Engineer: The target is acylphosphatase: MSDLASVQIAVYGLVQGVFFRYFTEQKARQLGLTGYVRNLPQEGTVEVRAEGERNKLETLINYLKVGPPTAKVTDVTTKWSEYTGGYFAFHIRH

The starting minibinder is: SREELEREAEKVIRRVAEAAEGEEGERIIREAARNLDLFLILMKTLFDRAEASGSPNAGRERELADRIREAGDDDPEEVARLSVELIKVLAAQ

This is the structural model for those sequences.
């Protein structure tokens, strides 16, 4: 049985203005994950908080390392933590 | 497949370029955007063409692409409007 986890993800590169949040939302929802994605405009990065099965979270991270065809991802960092159950869907925050 | 999406994106571009009214072009873009994979390939195609352009309108084409990036996923109506304008400028050259 998969365990449940939480992960905070930062995505670096040419990742804003390239529909990264739409891409992330699609992948997270297909994987059954909850949480959010948002731009951090001052840093020029994309922040993701995702919760669900650990193996699905790892799959999401692998998608984010590639990104949509409009993006150029240079690095992805992660910080794992305990599953909270505090998210009931995956959505874009503006 | 990627190849099929690229062919569909070309059809979208042609339909938008041929639309007499901007509102029709915007509807075509919004309909294409219901398939996110198609939409992303469409946007990549437009960005690539604007970046590669050597036409007399290359400055305008790049400006429009920059405005699309600035609108991003925050303003889908503006993305559609600017995409129509960019396609029309690309088609004129």
């Amino acid at each position: 049985m998969s365990d449940l986890a939480s992960v905070q993800i930062a995505v670096y590169g040419l990742v804003q203005g390239v529909f990264f949040r739409y891409f992330t939302e699609q992948k997270a929802r297909q994987l059954g994950l909850t949480g959010y994605v948002r731009n951090l405009p001052q840093e020029g990065t994309v922040e993701v908080r995702a919760e669900g099965e650990r193996n699905k979270l790892e799959t999401l991270i692998n998608y984010l390392k590639v990104g949509p065809p409009t993006a150029k991802v240079t690095d992805v960092t992660t910080k794992w933590s305990e599953y909270t159950g505090g998210y009931f869907a995956f959505h874009i925050r503006h | 497949s990627r190849e099929e999406l690229e062919r569909e994106a070309e059809k979208v571009i042609r339909r938008v370029a041929e639309a007499a009214e901007g509102e029709e072009g915007e509807r075509i873009i919004r309909e294409a955007a219901r398939n996110l994979d198609l939409f992303l390939i469409l946007m990549k195609t437009l960005f690539d063409r604007a970046e590669a352009s050597g036409s007399p309108n290359a400055g305008r084409e790049r400006e429009l692409a920059d405005r699309i990036r600035e609108a991003g996923d925050d303003d889908p109506e503006e993305v559609a409007r600017l995409s129509v304008e960019l396609i029309k400028v690309l088609a004129a050259q």

All structures and effects on binding here are computed, not measured.

What happens with binder mutations Ile41 to Val and Lys44 to Arg?

Analyst: Predicted affinity is lower. Both original residues rest against target Pro69. Arg44 hydrogen-bonds to that proline's backbone instead, while the shorter Val41 loses steady contact, so the new bond may not repay the lost packing.

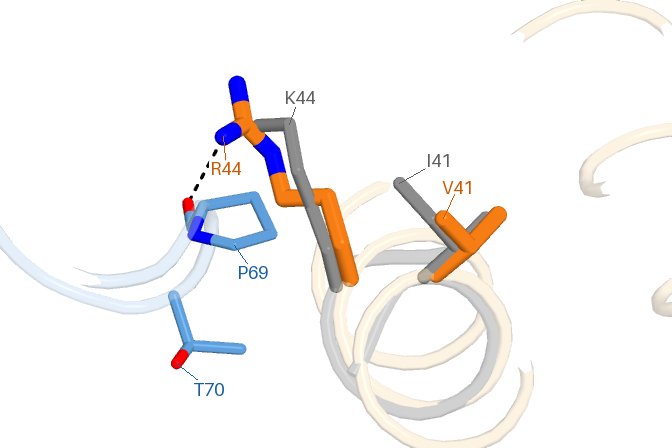
Ile41 to Val and Lys44 to Arg near target Pro69 and Thr70, with old side chains gray, new ones orange and target residues blue. The close-ups each come from a single predicted structure, whose polar contacts are dashed; the text counts only contacts that most of the models share.

Engineer: What about Leu40 to Phe, Pro56 to Ala and Asp73 to Glu?

Analyst: Predicted affinity is much lower. Leu40 sat against target Phe19, Pro68 and Pro69, Asp73 bonded to target Arg21 and Tyr22, and Pro56 had no steady contact. The mutant cannot be placed reliably, so contacts cannot identify the cause.

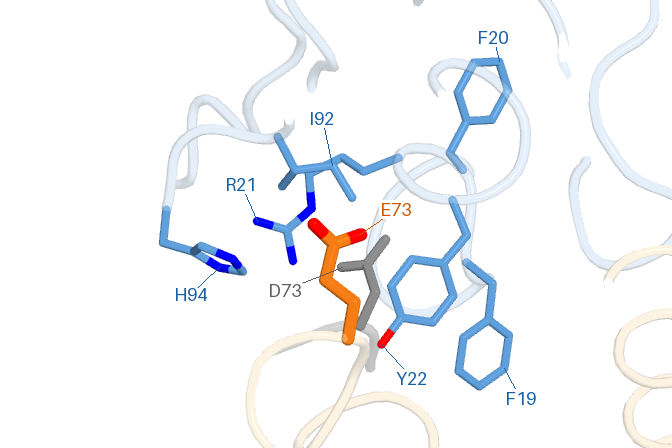
Asp73 to Glu, overlaid on the earlier design's pose, near target Phe19, Arg21 and Tyr22.

Engineer: And Leu40 to Phe alone?

Analyst: Again, much lower predicted affinity, with no dependable pose. The rigid ring may be hard to fit into leucine's place beside target Phe19 and the prolines, at least in this version of the binder.

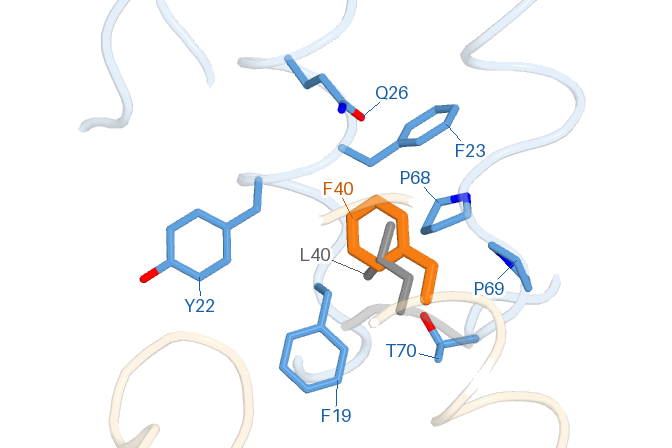
Leu40 to Phe near target Phe19, Pro68 and Pro69.

Engineer: How does Arg69 to Ser fare?

Analyst: Predicted affinity is higher, making this the best design so far. Ser69, in helix 4, keeps arginine's contact with target Gly17 and adds a hydrogen bond to its backbone. Glycine leaves its backbone accessible, which may suit a short hydroxyl side chain.

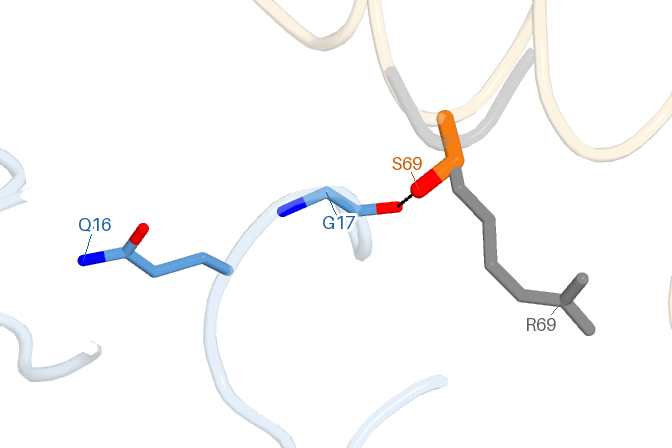
Arg69 to Ser beside target Gln16 and Gly17.

Engineer: On that design, what of Phe47 to Trp, Ser69 to Arg and Asp73 to Glu?

Analyst: This mutant has higher predicted affinity, and all three mutations carry forward. Trp47 keeps the contacts with target Phe19 and Thr70, and its larger ring also reaches target Val18. Glu73 retains the salt bridge to target Arg21, while its hydrogen bonds to the target backbone shift from Arg21 and Tyr22 to Phe20 and Arg21. Arg69 gives up serine's hydrogen bond. This comparison cannot divide the credit.

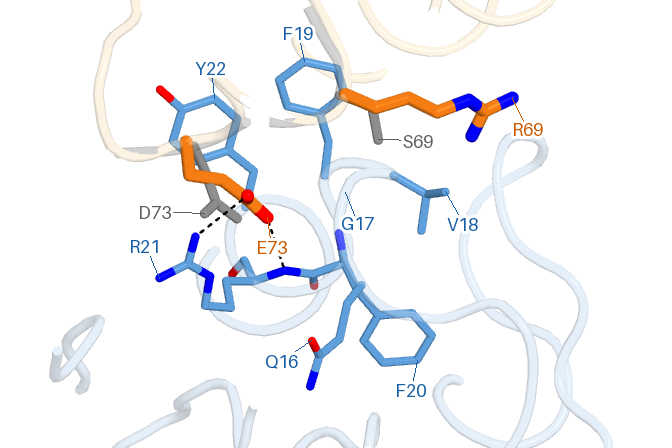
Asp73 to Glu and Ser69 to Arg along the target stretch from Gln16 to Tyr22.

Engineer: What does Glu73 to Asp do by itself?

Analyst: It lowers predicted affinity. The salt bridge survives, but the backbone bonds shift back, binder Phe39 loses target Tyr22, and binder Ile68 loses target Phe19. Glutamate's extra carbon may let this loop anchor while the nearby helices settle against the target.

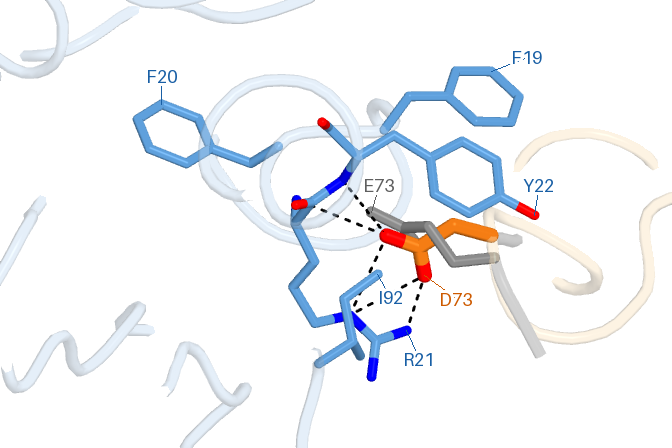
Glu73 to Asp near target Phe20, Arg21 and Tyr22.

Engineer: Suppose we combine Phe39 to Gln, Glu73 to Asp and Asp74 to His.

Analyst: Predicted affinity comes out far lower. Phe39 lay against target Phe19 and Tyr22, whereas polar Gln39 only grazes the former. Asp73 lacks glutamate's bonds to the backbone of target Phe20 and Arg21. His74 loses both a salt bridge to target Arg21 and a hydrogen bond to target His94. Any of these losses could contribute.

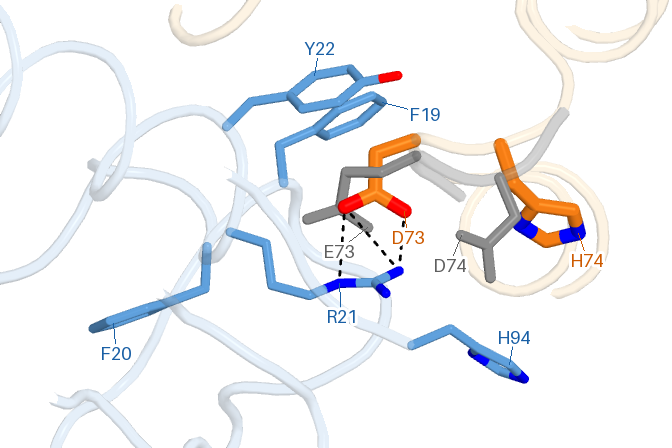
Glu73 to Asp and Asp74 to His near target Arg21, Tyr22 and His94.

Engineer: And Phe39 to Val?

Analyst: Much lower predicted affinity, and the binder's placement becomes uncertain. Valine is hydrophobic, but probably too short to replace a ring against target Phe19 and Tyr22. Its branching also suits helices less well.

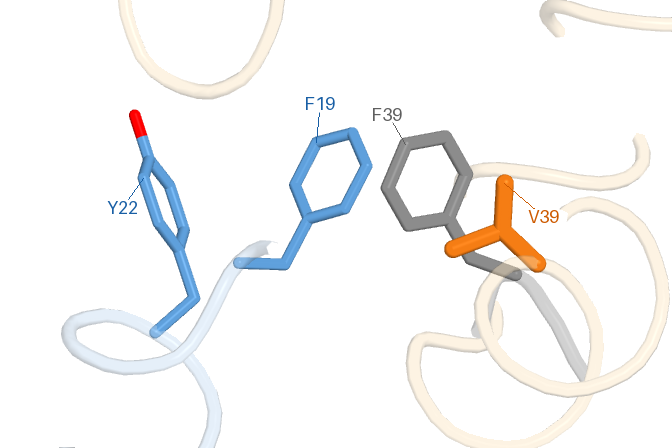
Phe39 to Val beside target Phe19 and Tyr22.

Engineer: What about Asp37 to Phe with Met43 to Phe?

Analyst: The pair gives far lower predicted affinity. Asp37 only brushed target Gln26, while flexible Met43 fitted against target Phe19. Two more rings on helix 3 might crowd the interface, but there is no trustworthy pose to confirm that.

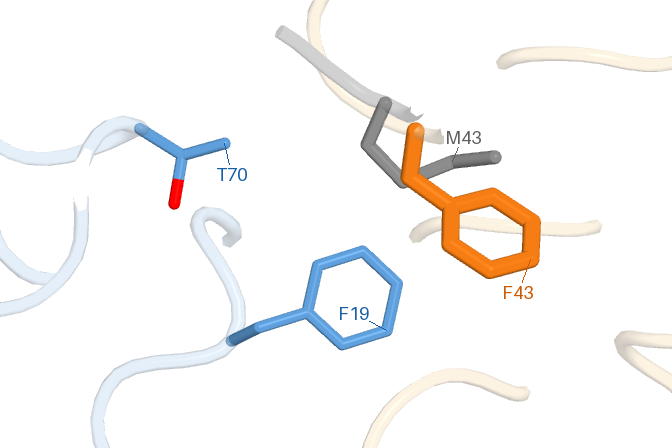
Met43 to Phe near target Phe19 and Thr70.

Engineer: How do Arg69 to Lys, Gly72 to Ile and Glu73 to Asp do together?

Analyst: Predicted affinity is much lower. Lys69 still meets target Gly17, and Ile72 touches target Phe19 more than glycine did. However, Asp73 loses the backbone hydrogen bonds, Asp74 its salt bridge, and Phe39 and Leu40 some packing. Replacing glycine with something bulky may distort the binder's loop, though that mutation is not isolated.

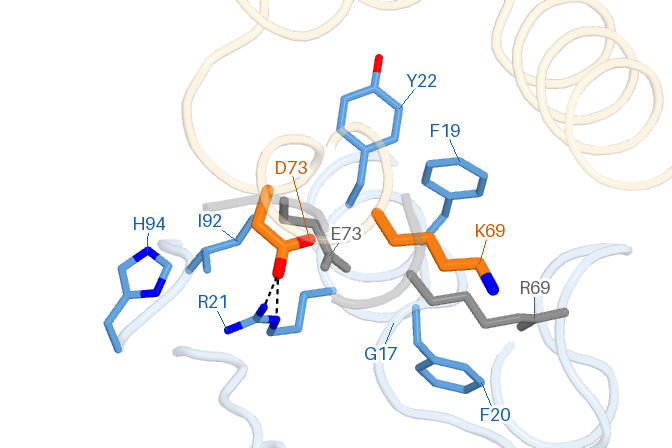
Glu73 to Asp and Arg69 to Lys near target Gly17, Arg21 and Ile92.

Engineer: What happens with Leu40 to Phe and Gly54 to Arg?

Analyst: Predicted affinity is higher, and this becomes the best design so far. Phe40 keeps leucine's contacts and adds the aromatic target residues Tyr22 and Phe23. Binder Asp37 gains a hydrogen bond to target Gln26, although the Glu73 backbone loses its bond to target Tyr22. Arg54 has no steady target contact.

Leu40 to Phe sharply lowered predicted affinity in the starting design, so context matters. Trp47 and Glu73 may seat the binder so that the ring fits, or Arg54 may help indirectly.

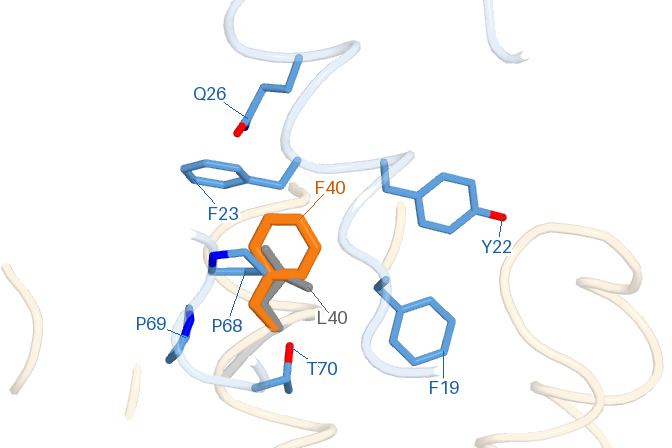
Leu40 to Phe among target Phe19, Tyr22, Phe23, Pro68 and Pro69.

Engineer: From there, what about Glu73 to Arg?

Analyst: Far lower predicted affinity, with no reliable pose. Glutamate paired with target Arg21 and accepted hydrogen bonds from the neighboring backbone. Arginine cannot take over those roles, and its positive charge probably repels that target residue.

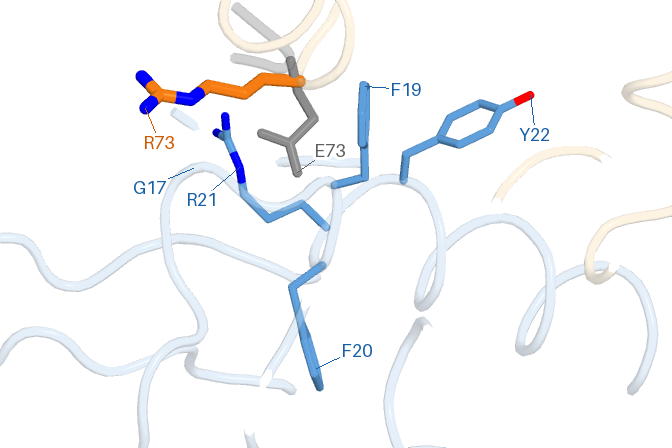
Glu73 to Arg near target Phe20, Arg21 and Tyr22.

Engineer: And Phe39 to Tyr, Arg69 to Lys and Asp74 to Glu?

Analyst: Predicted affinity is much lower, conservative as these look. Tyr39 only skims target Phe19 and Tyr22, and Lys69 hardly reaches target Gly17. Glu74 keeps the salt bridge but loses target His94. Binder Leu36, Asp37 and Ile68 lose contacts too, suggesting that the fit loosens broadly.

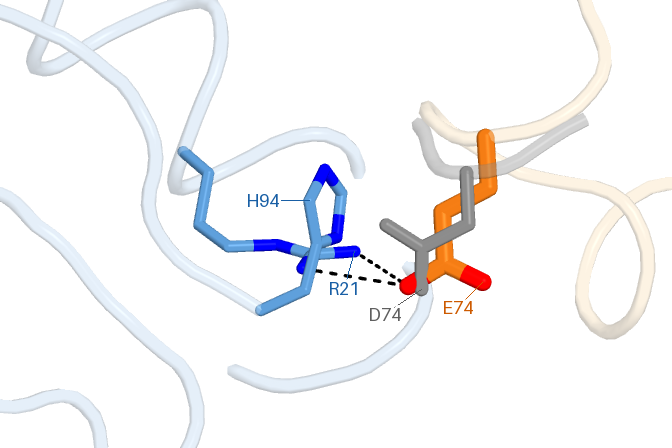
Asp74 to Glu beside target Arg21 and His94.

Engineer: What comes of Phe40 to Glu with Lys44 to His?

Analyst: A much lower predicted affinity, and no dependable placement. Phe40 occupied a largely nonpolar patch, and Lys44 lay along target Pro69. Burying a charge in that patch is probably costly, though His44 may contribute.

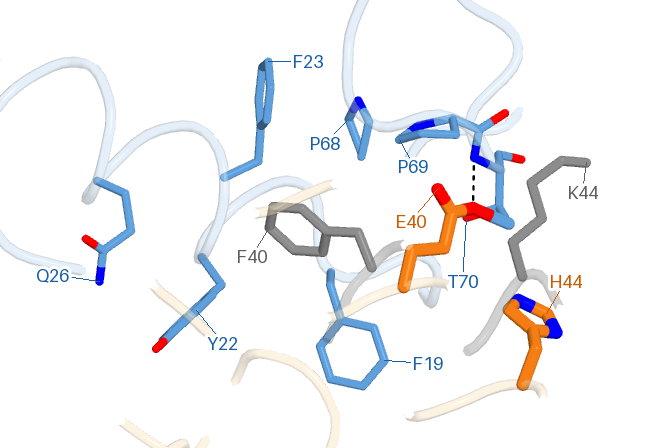
Phe40 to Glu and Lys44 to His near target Phe19, Phe23 and Pro69.

Engineer: How about Phe40 to Leu with Asp74 to Ser?

Analyst: Predicted affinity is far lower here too. Leu40 falls short of target Tyr22 and Phe23, and Asp37 loses its bond to target Gln26. Neutral Ser74 still bonds to target His94 but cannot form the salt bridge. Both ring and charge may matter.

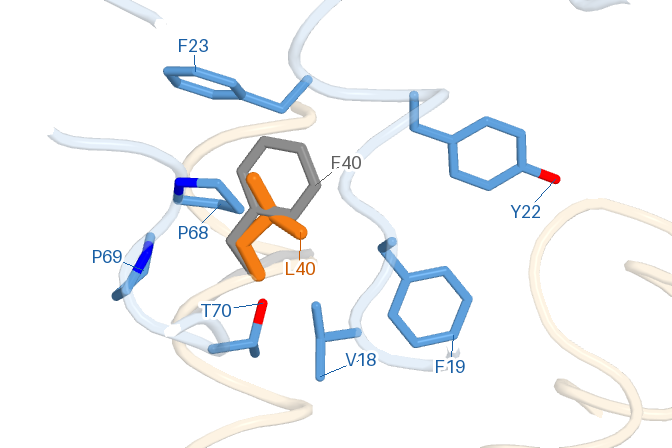
Phe40 to Leu near target Phe19, Tyr22 and Phe23.

Engineer: What does Glu73 to Asp do now that Phe40 and Arg54 are present?

Analyst: It again gives lower predicted affinity. Asp73 keeps the salt bridge but misses the backbone of target Phe20, while Asp37 and Ile68 lose their respective contacts with target Gln26 and Phe19. Reach appears to count alongside charge.

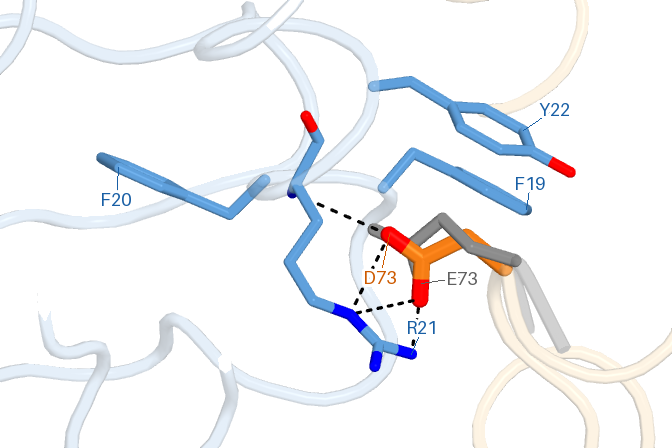
Glu73 to Asp beside target Phe19, Phe20 and Arg21.

Engineer: And Lys44 to Asn with Glu73 to Arg?

Analyst: This mutant's predicted affinity is much lower, and its pose is unresolved. Arg73, which removes the acid facing target Arg21, did that alone, so we learn little about asparagine beside target Pro69.

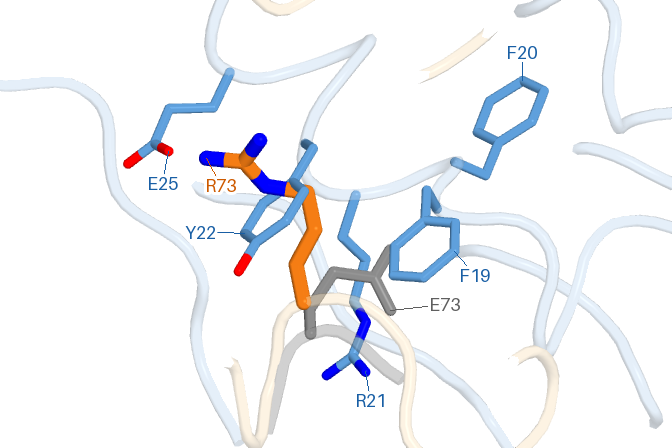
Glu73 to Arg, overlaid on the earlier design's pose, near target Arg21, Tyr22 and Glu25.

Engineer: What about Gly72 to Ser and Pro76 to Leu?

Analyst: Predicted affinity is lower. Both positions had only glancing contacts. Ser72 now bonds to the backbone of target Gly17, Leu76 meets target Phe19 and Tyr22, and Glu73 gains hydrogen bonds. But Leu36 and Phe39 lose target Tyr22, and Asp37 loses target Gln26. Those losses along helix 3 may outweigh the gains.

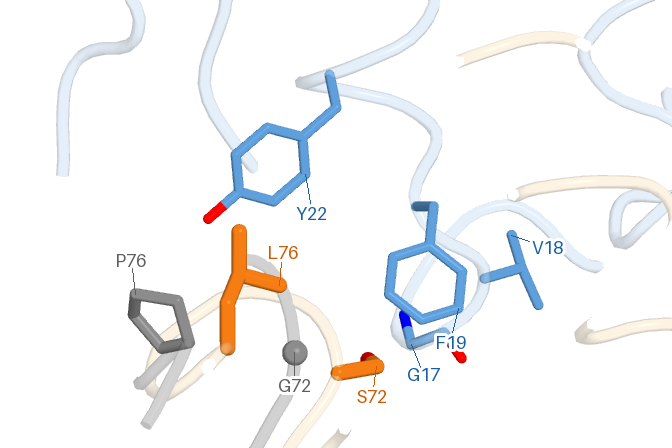
Gly72 to Ser and Pro76 to Leu near target Gly17, Phe19 and Tyr22.

Engineer: How do Asp37 to Glu and Ile68 to Ala fare?

Analyst: They leave predicted affinity far lower. Glu37 trades the hydrogen bond to target Gln26 for a salt bridge with target Lys27, and Glu73 gains backbone bonds. Small Ala68 no longer reaches target Phe19, and Arg69 leaves target Gly17. The new polar contacts apparently cannot make up for the losses.

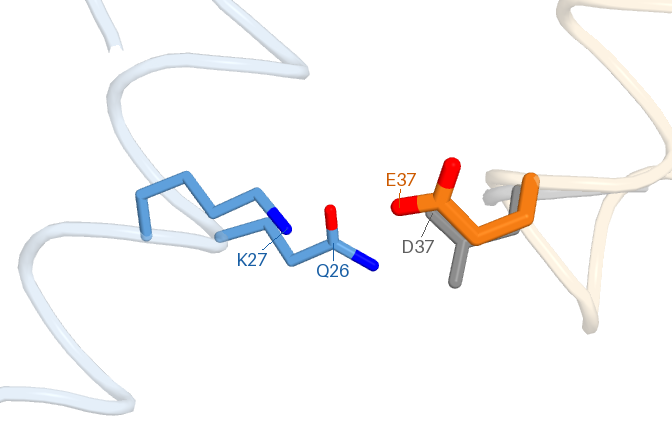
Asp37 to Glu beside target Gln26 and Lys27.

Engineer: Which design is best overall?

Analyst: The one carrying Leu40 to Phe, Phe47 to Trp, Gly54 to Arg and Asp73 to Glu. Its predicted affinity is much higher than the starting design's, and its interface is modelled with confidence.

Its sequence is: SREELEREAEKVIRRVAEAAEGEEGERIIREAARNLDLFFILMKTLWDRAEASRSPNAGRERELADRIREAGEDDPEEVARLSVELIKVLAAQ

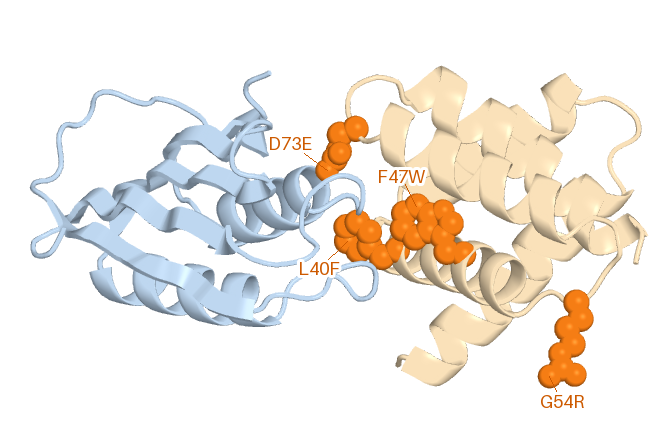
The final complex, with the target pale blue, the binder pale orange and side chains that differ from the start as orange spheres.

Engineer: What does this target want from a binder?

Analyst: The predictions favor a hydrophobic cradle around target Phe19, built from binder Phe39, Phe40, Met43, Trp47, Ile68 and Val79, with Ile41 and Lys44 against target Pro69. Phe40 extends it to target Tyr22 and Phe23, but is favored only alongside the other retained mutations, and neither Trp47 nor Arg54 has a separately established benefit.

They also favor an acidic binder loop facing target Arg21, with Glu73 long enough to reach the backbone of target Phe20 and Asp74 also engaging target His94. At binder position 69, arginine serves, although serine gave higher predicted affinity in the starting design.

They disfavor arginine at binder position 73 and valine at 39. Combined mutants also caution, less directly, against a charge at 40, a ring at 43, a small residue at 68, or replacing Gly72 or Asp74. Extra polar contacts are not favored when they come at the expense of packing around target Phe19 and Tyr22.